Mutations in a nanobody modelled against a HigA antitoxin

The target was a bacterial addiction module antidote protein of the HigA family: MRLPTHRAPTSPGEMLKEEFLEPFELTQAELSRRMRVTPRVVNEICQGKRAITPRTAILLSDVLGTQPDFWLHCRLKWDLWHEYKRMKRKIA

The starting design was a nanobody (VHH): QVKLEESGGGLVQAGGSLRLSCAASGRTSSIVYVGWFRQTPGKERELVAAIRSYRGGTHYADSVKGRFTISRDNAKSTVYLQMNSLKPEDTAVYYCAAMGPGDPYRYWGPGTQVTVSS

Predicted complex (target, then binder):
Amino acid sequence: MRLPTHRAPTSPGEMLKEEFLEPFELTQAELSRRMRVTPRVVNEICQGKRAITPRTAILLSDVLGTQPDFWLHCRLKWDLWHEYKRMKRKIA
Amino acid sequence: QVKLEESGGGLVQAGGSLRLSCAASGRTSSIVYVGWFRQTPGKERELVAAIRSYRGGTHYADSVKGRFTISRDNAKSTVYLQMNSLKPEDTAVYYCAAMGPGDPYRYWGPGTQVTVSS
Repeated sequence: MRLPTHRAPTSPGEMLKEEFLEPFELTQAELSRRMRVTPRVVNEICQGKRAITPRTAILLSDVLGTQPDFWLHCRLKWDLWHEYKRMKRKIA
Repeated sequence: QVKLEESGGGLVQAGGSLRLSCAASGRTSSIVYVGWFRQTPGKERELVAAIRSYRGGTHYADSVKGRFTISRDNAKSTVYLQMNSLKPEDTAVYYCAAMGPGDPYRYWGPGTQVTVSS
């Protein structure tokens, strides 16, 4: 896994909105319907208020055609980058 | 990184056809989807068609459904856009883009001009 050194990586919520929903003209309501989750789940992921779990990652992957672990890697990259910054550690 | 190079653009009469190619090189195994975007002056790029690497699904903008077909040749690391029944409204610079988990997340080709004359 490679982390950027000059800016935060794209958050899972930003990734979902900017790289899937917006360009594919897919609404949060339609995504939640296809995932069979409430619209609140999708909305909170987009806002960064809800972490992507393995279950949610599988559901997102089923609808969006990503590999099952894509979303968990997005979350790991985001969380790890911010933890390095919080600890004031150099990102190698 | 991933490098993309488009080809196949040009001038064509309304009702005609063109086939665009997007050749990818570099770390192509991590690409999540490849998309064709187009841009007219003064407007933002819009997604025209996309093909997903993992499950092969396709997506088309409503304005091109039934006229454009996106496909992939994995052996050549190349994505194609077959454009049929072209209209003057399809005139734009067409960009190939690949999305993946790298940094940056999206890689763009330099673009190829498509001009449809009436």

Residues are numbered sequentially along each chain, not by an antibody scheme. All structures and effects on binding were computed, and none was measured.

The site centered on the target's helical residues Met15, Glu19, Phe20, Pro23, Phe24 and Phe70, with a loop from Gly65 to Pro68 on one side and Arg7 and Thr10 on another. In the starting model, the nanobody's CDR1 lay against Phe20, CDR2 reached Phe24 and the loop, and CDR3 covered Met15 and Glu19. Each design was made from, and compared with, the best so far, called the working design.

Design 1. Phenylalanine in place of Tyr33 in CDR1, with glutamate in place of Gly102 in CDR3, came out far behind in the prediction. Tyr33 had packed against the target's Phe20 and Phe24 and hydrogen-bonded to the backbone of Glu19, while Gly102 only grazed Lys77. The variant had no reliable pose. Losing the hydroxyl or constraining a flexible glycine could each have been costly, and the pair could not be separated.

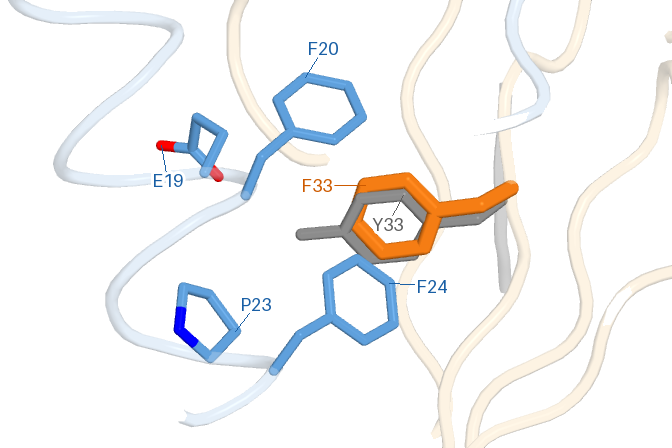
Phenylalanine in place of Tyr33 near the target's Glu19, Phe20, Pro23 and Phe24, with the old side chain gray, the new one orange and target residues blue. Throughout, dashed lines are the polar contacts of just the one model drawn; some don't hold up in repeat predictions, and the text doesn't count them.

Design 2. Methionine in place of His59 in CDR2 was expected to hurt badly. The histidine had rested on the target's Phe24, and without it no convincing complex emerged. Methionine is normally a reasonable partner for an aromatic ring, so a hydrophobic side chain alone was apparently not enough here.

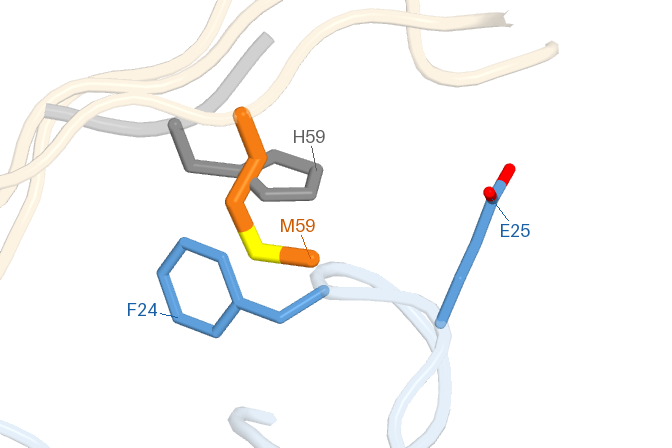
Methionine in place of His59, with the target's Phe24 and Glu25.

Design 3. With histidine in place of Tyr33, the prediction fell far behind the starting design, and the binder's placement became uncertain. Histidine is shorter and more polar than tyrosine, and probably could not both cover the target's Phe20 and Phe24 and reach the Glu19 backbone.

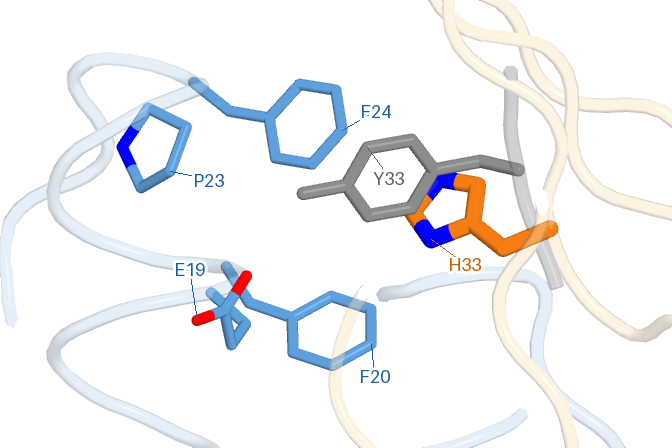
Histidine in place of Tyr33, with the target's Glu19, Phe20, Pro23 and Phe24.

Design 4. Glycine in place of Tyr33 was also expected to hurt greatly, and gave no dependable pose. Removing the side chain left nothing at this position to pack on the target's phenylalanines or reach Glu19, and may also have loosened the end of CDR1.

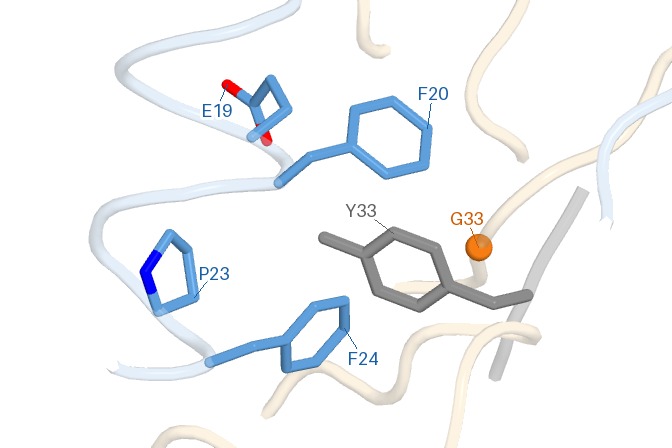
Glycine in place of Tyr33, with the target's Glu19, Phe20, Pro23 and Phe24.

Design 5. Tryptophan in place of Pro104 in CDR3 came out far behind in the prediction. The proline had made no consistent target contact and the variant could not be placed reliably, so contacts did not explain the loss. Proline may have shaped the loop for its neighbors: Asp103, paired with the target's Arg7, and Tyr105, packed on Thr10 and Met15.

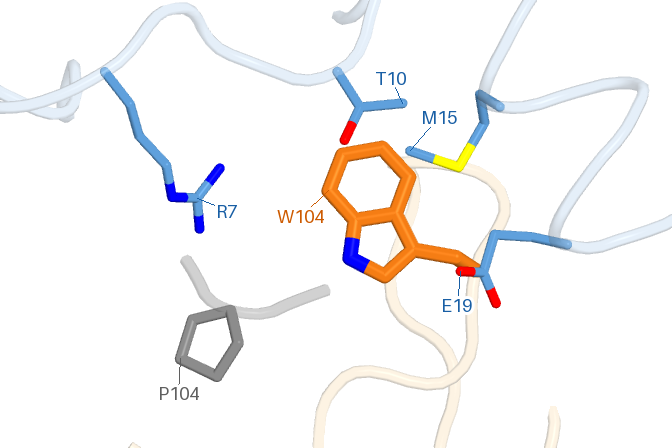
Tryptophan in place of Pro104, overlaid on the earlier design's pose, with the target's Arg7, Thr10, Met15 and Glu19.

Design 6. Phenylalanine in place of His59 was expected to hurt severely. Although it offered another ring to the target's Phe24, the model found no settled arrangement. Taken with the methionine result, this suggested that histidine's compact size or polar nitrogens mattered, which its packing contact alone did not reveal.

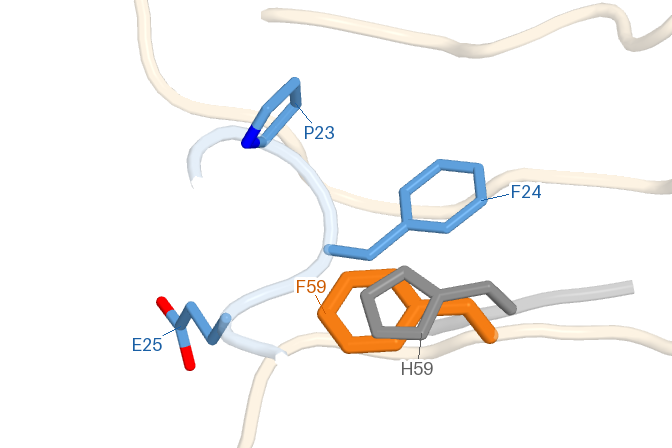
Phenylalanine in place of His59, with the target's Pro23, Phe24 and Glu25.

Design 7. Proline in place of Arg55 in CDR2 put the design far behind in the prediction, with no trustworthy pose. Arg55 had formed a salt bridge with the target's Asp62. Proline both removes that charge and restricts the backbone, and either effect could have been responsible.

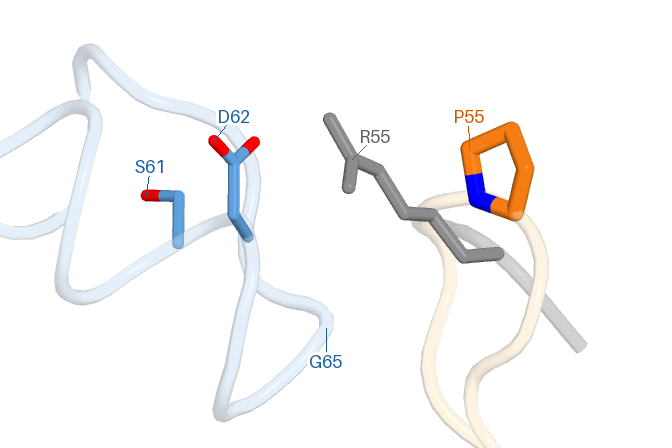
Proline in place of Arg55, with the target's Ser61, Asp62 and Gly65.

Design 8. Leucine in place of Met99 in CDR3 came out ahead in the prediction. Methionine had packed on the target's Glu19, Phe20 and Phe70; leucine exchanged Phe70 for Met15, and the nanobody's framework Phe37 gained contact with Pro23. Meanwhile the binder's Arg52 stopped packing on Leu64, and its Pro101 lost both packing on Phe70 and a backbone hydrogen bond to Lys77. The branched, less flexible leucine presumably fitted the hydrophobic patch well enough to outweigh those losses. This became the working design.

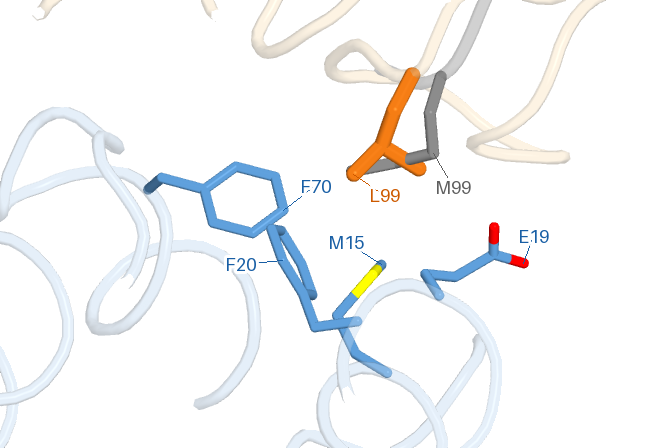
Leucine in place of Met99, with the target's Met15, Glu19, Phe20 and Phe70.

Design 9. Lysine in place of Arg106 in CDR3 came out about level in the prediction. It preserved the salt bridge to the target's Glu19 and packed against that residue too, suggesting that either positive side chain could serve. Elsewhere, the binder's Tyr105 gained contacts with Glu19 and Pro101 recovered its bond to Lys77, while Phe37 left Pro23 and Leu99 left Met15. The working design kept its arginine.

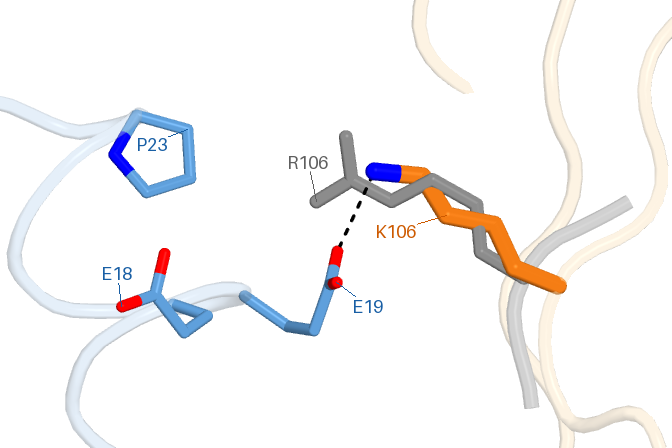
Lysine in place of Arg106, with the target's Glu18, Glu19 and Pro23.

Design 10. Methionine in place of Arg52 in CDR2 was expected to help. Arginine had hydrogen-bonded to the backbone of the target's Leu64. Methionine gave that up and packed on Gly65 and Thr66, while the binder's nearby Tyr54 regained contact with Pro68. An uncharged side chain probably suited this stretch because it could lie against the loop without the cost of partly burying a charge. Met52 joined Leu99 in the working design.

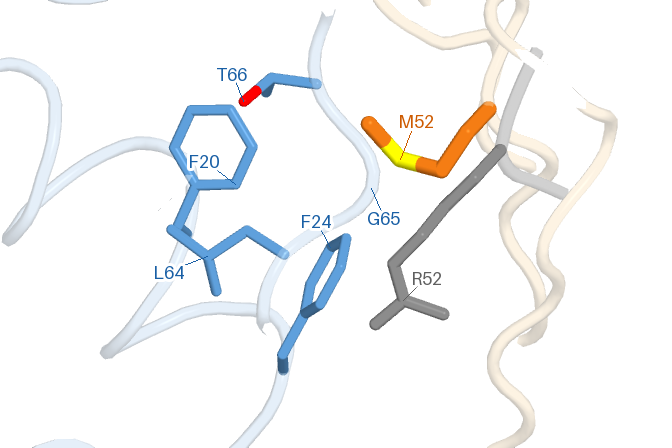
Methionine in place of Arg52, with the target's Phe20, Phe24, Leu64, Gly65 and Thr66.

Design 11. Lysine in place of Arg27 in CDR1 was expected to make little difference. Arg27 had sat close to a like charge, the target's Arg2, and the lysine made no lasting target contact. Ending that close approach brought no clear benefit, so any repulsion was probably minor. The mutation was not kept.

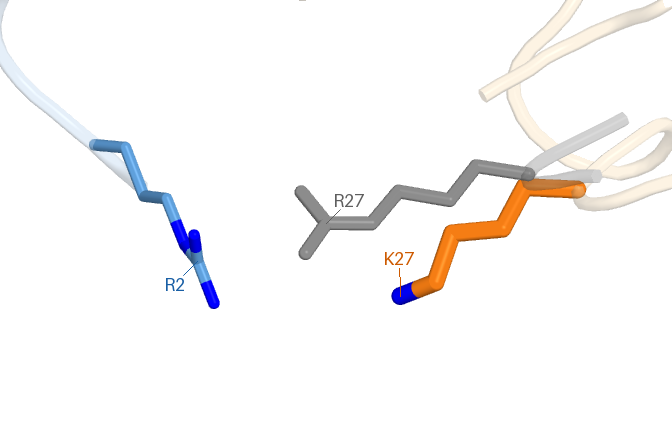
Lysine in place of Arg27, with the target's Arg2.

Design 12. Arginine in place of Tyr33 came out behind in the prediction. It retained the hydrogen bond to the backbone of the target's Glu19 and added a salt bridge to its side chain. However, tyrosine's packing on Glu19, Phe20 and Phe24 disappeared, as did the contact of the binder's Leu99 with Met15. Reaching Glu19 may explain why arginine held a pose where histidine and glycine had not, but the charge pair apparently could not replace the ring.

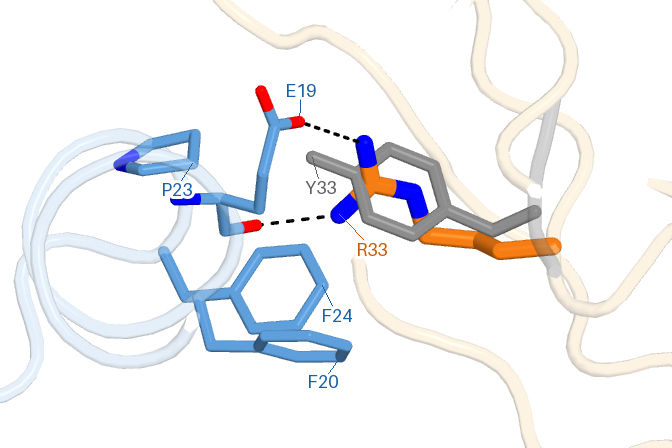
Arginine in place of Tyr33, with the target's Glu19, Phe20, Pro23 and Phe24.

Design 13. Lysine in place of Leu99 was expected to hurt heavily, and no credible complex formed in the model. Leucine had nestled against the target's Met15, Glu19 and Phe20. Although Glu19 offered an opposite charge, lysine would probably have had to bury its amino group among hydrophobic side chains.

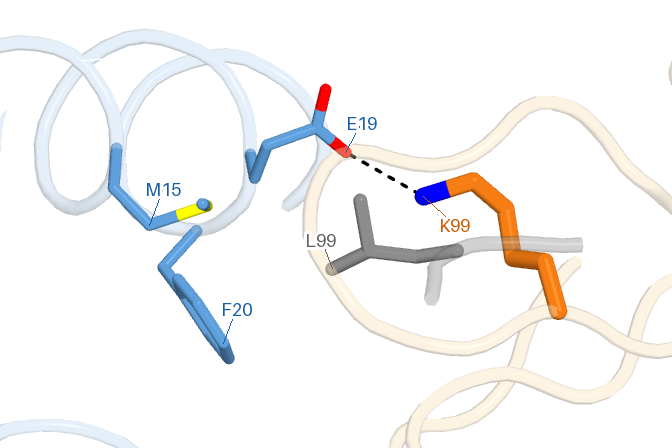
Lysine in place of Leu99, with the target's Met15, Glu19 and Phe20.

Design 14. Serine in place of Tyr54 in CDR2 left the design behind in the prediction. Tyrosine had lain across the target's Thr66, Gln67 and Pro68. Serine reached only Gln67, and the binder's Met52 also slipped off Thr66. A new hydrogen bond to Gln67 seemed a poor exchange for the ring's broad coverage.

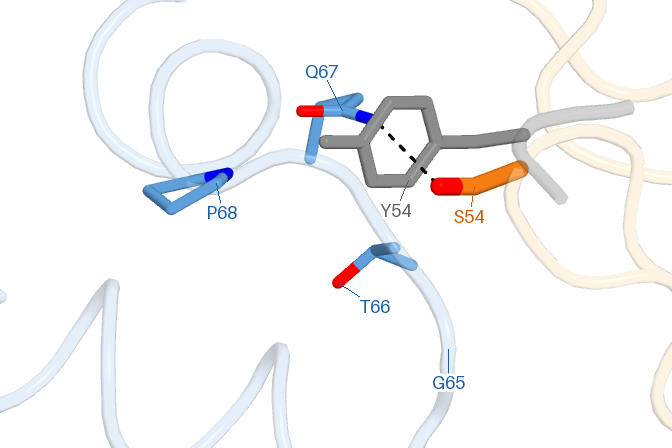
Serine in place of Tyr54, with the target's Gly65, Thr66, Gln67 and Pro68.

Design 15. Alanine in place of Gly100 and serine in place of Pro101, both in CDR3, together came out ahead in the prediction. Position 100 had no regular target contact before or after. Pro101 had only brushed the target's Lys77, whereas Ser101 made a backbone hydrogen bond to it. Proline had managed such a bond in earlier models, so the benefit may have come from a better loop conformation, and neither mutation could be credited alone. Both entered the working design.

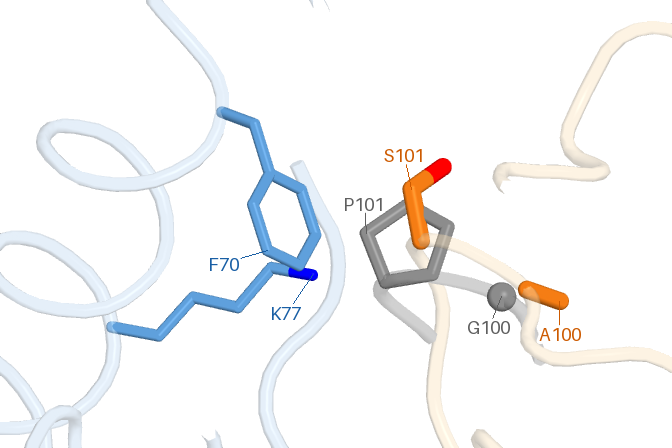
Serine in place of Pro101 and alanine in place of Gly100, with the target's Phe70 and Lys77.

Design 16. Glutamine in place of Asp103 in CDR3 was expected to hurt. The salt bridge to the target's Arg7 vanished, and glutamine only skimmed Thr10 and Met15. The binder's Tyr105 also lost its packing on Thr10, Met15 and Glu19, although Arg106 gained a hydrogen bond to the Glu18 backbone. The charge pair had probably held this part of CDR3 against the target.

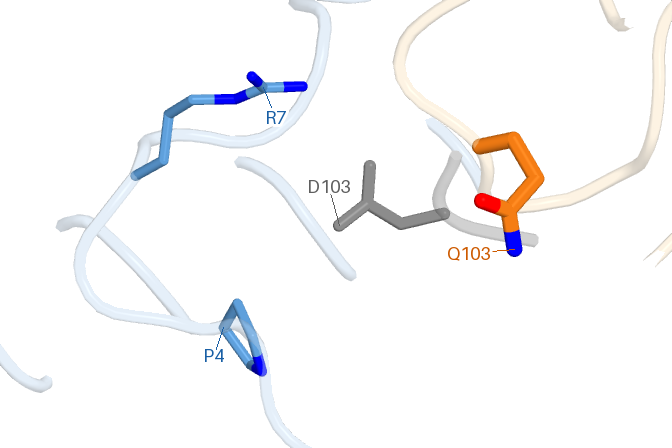
Glutamine in place of Asp103, with the target's Pro4 and Arg7.

Design 17. Aspartate in place of Leu99, combined with glycine in place of Tyr105, came out far behind in the prediction and lacked a reliable pose. Both original residues had packed on the target's Met15 and Glu19; leucine also met Phe20, while tyrosine covered Thr10 and hydrogen-bonded to Glu19. Putting a negative charge beside Glu19 and removing a large ring were both plausible causes, with their shares unknown.

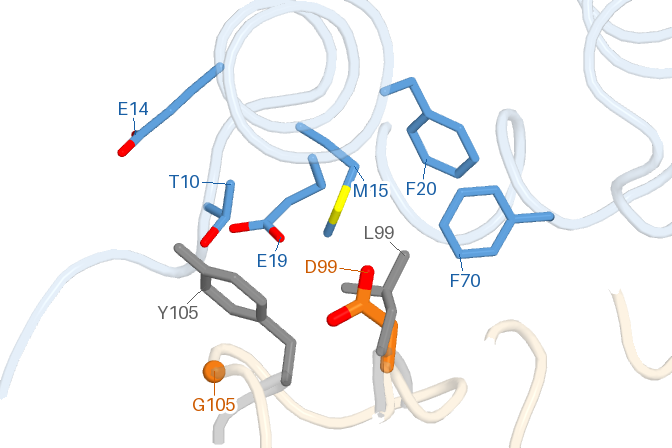
Aspartate in place of Leu99 and glycine in place of Tyr105, overlaid on the earlier design's pose, with the target's Thr10, Glu14, Met15, Glu19, Phe20 and Phe70.

Design 18. Isoleucine in place of Tyr54, with alanine in place of Asp103, was expected to hurt. Isoleucine kept only the contact with the target's Gln67, and alanine lost the Arg7 salt bridge. As in design 16, the binder's Tyr105 lost its packing. New backbone hydrogen bonds from Gly102 to the target's Lys77 and from Pro104 to Thr10, plus Leu99 packing on Phe70, did not compensate. Both positions had fared worse when changed singly, so both may have contributed.

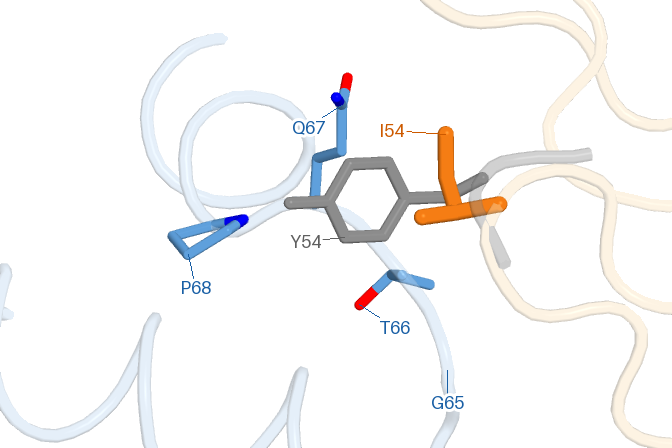
Isoleucine in place of Tyr54, with the target's Gly65, Thr66, Gln67 and Pro68.

The best design overall was design 15, carrying Met52, Leu99, Ala100 and Ser101. It came out far ahead of the starting design in the prediction, with a confidently modelled interface: QVKLEESGGGLVQAGGSLRLSCAASGRTSSIVYVGWFRQTPGKERELVAAIMSYRGGTHYADSVKGRFTISRDNAKSTVYLQMNSLKPEDTAVYYCAALASGDPYRYWGPGTQVTVSS

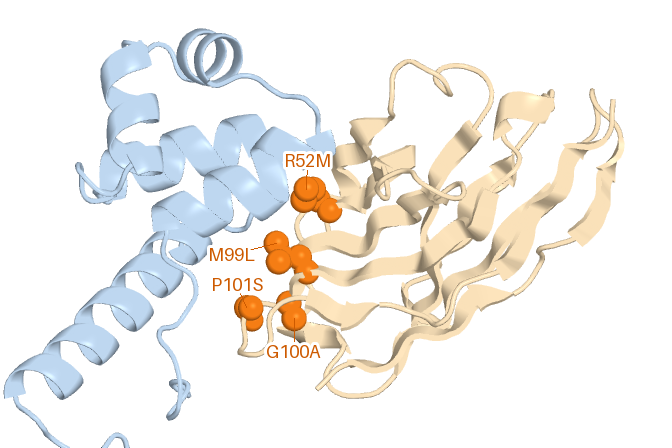
The final complex, with the target pale blue, the binder pale orange and side chains that differ from the start as orange spheres.

The predictions favored a binder that covered the target's hydrophobic patch closely. Tyr33 supplied a ring for the target's Phe20 and Phe24 along with a hydrogen bond to the Glu19 backbone, and Leu99 supplied a branched, nonpolar side chain for Met15 and Phe20. The binder's Phe37, Leu47, Ala50 and His59 surrounded Pro23 and Phe24, and its Val32 met Phe70. Along the target's Gly65 to Pro68 loop, the models preferred a broad ring at position 54 and uncharged methionine at 52, which in the final model lay on Gly65 and Phe24.

Charges were favored where they had partners at the edge of this patch: the binder's Asp103 for the target's Arg7, and arginine or lysine at 106 for Glu19. Between them, Tyr105 covered Thr10, Met15 and Glu19, while the Ala100 and Ser101 pair came with a backbone bond to Lys77. The predictions argued against charge at 99, neutralizing 103, and trading the tyrosines at 33 or 54 for polar contacts. They also disfavored methionine or phenylalanine at 59, proline at 55 and tryptophan at 104, although neither Arg55 nor Pro104 had a steady target contact in the final model.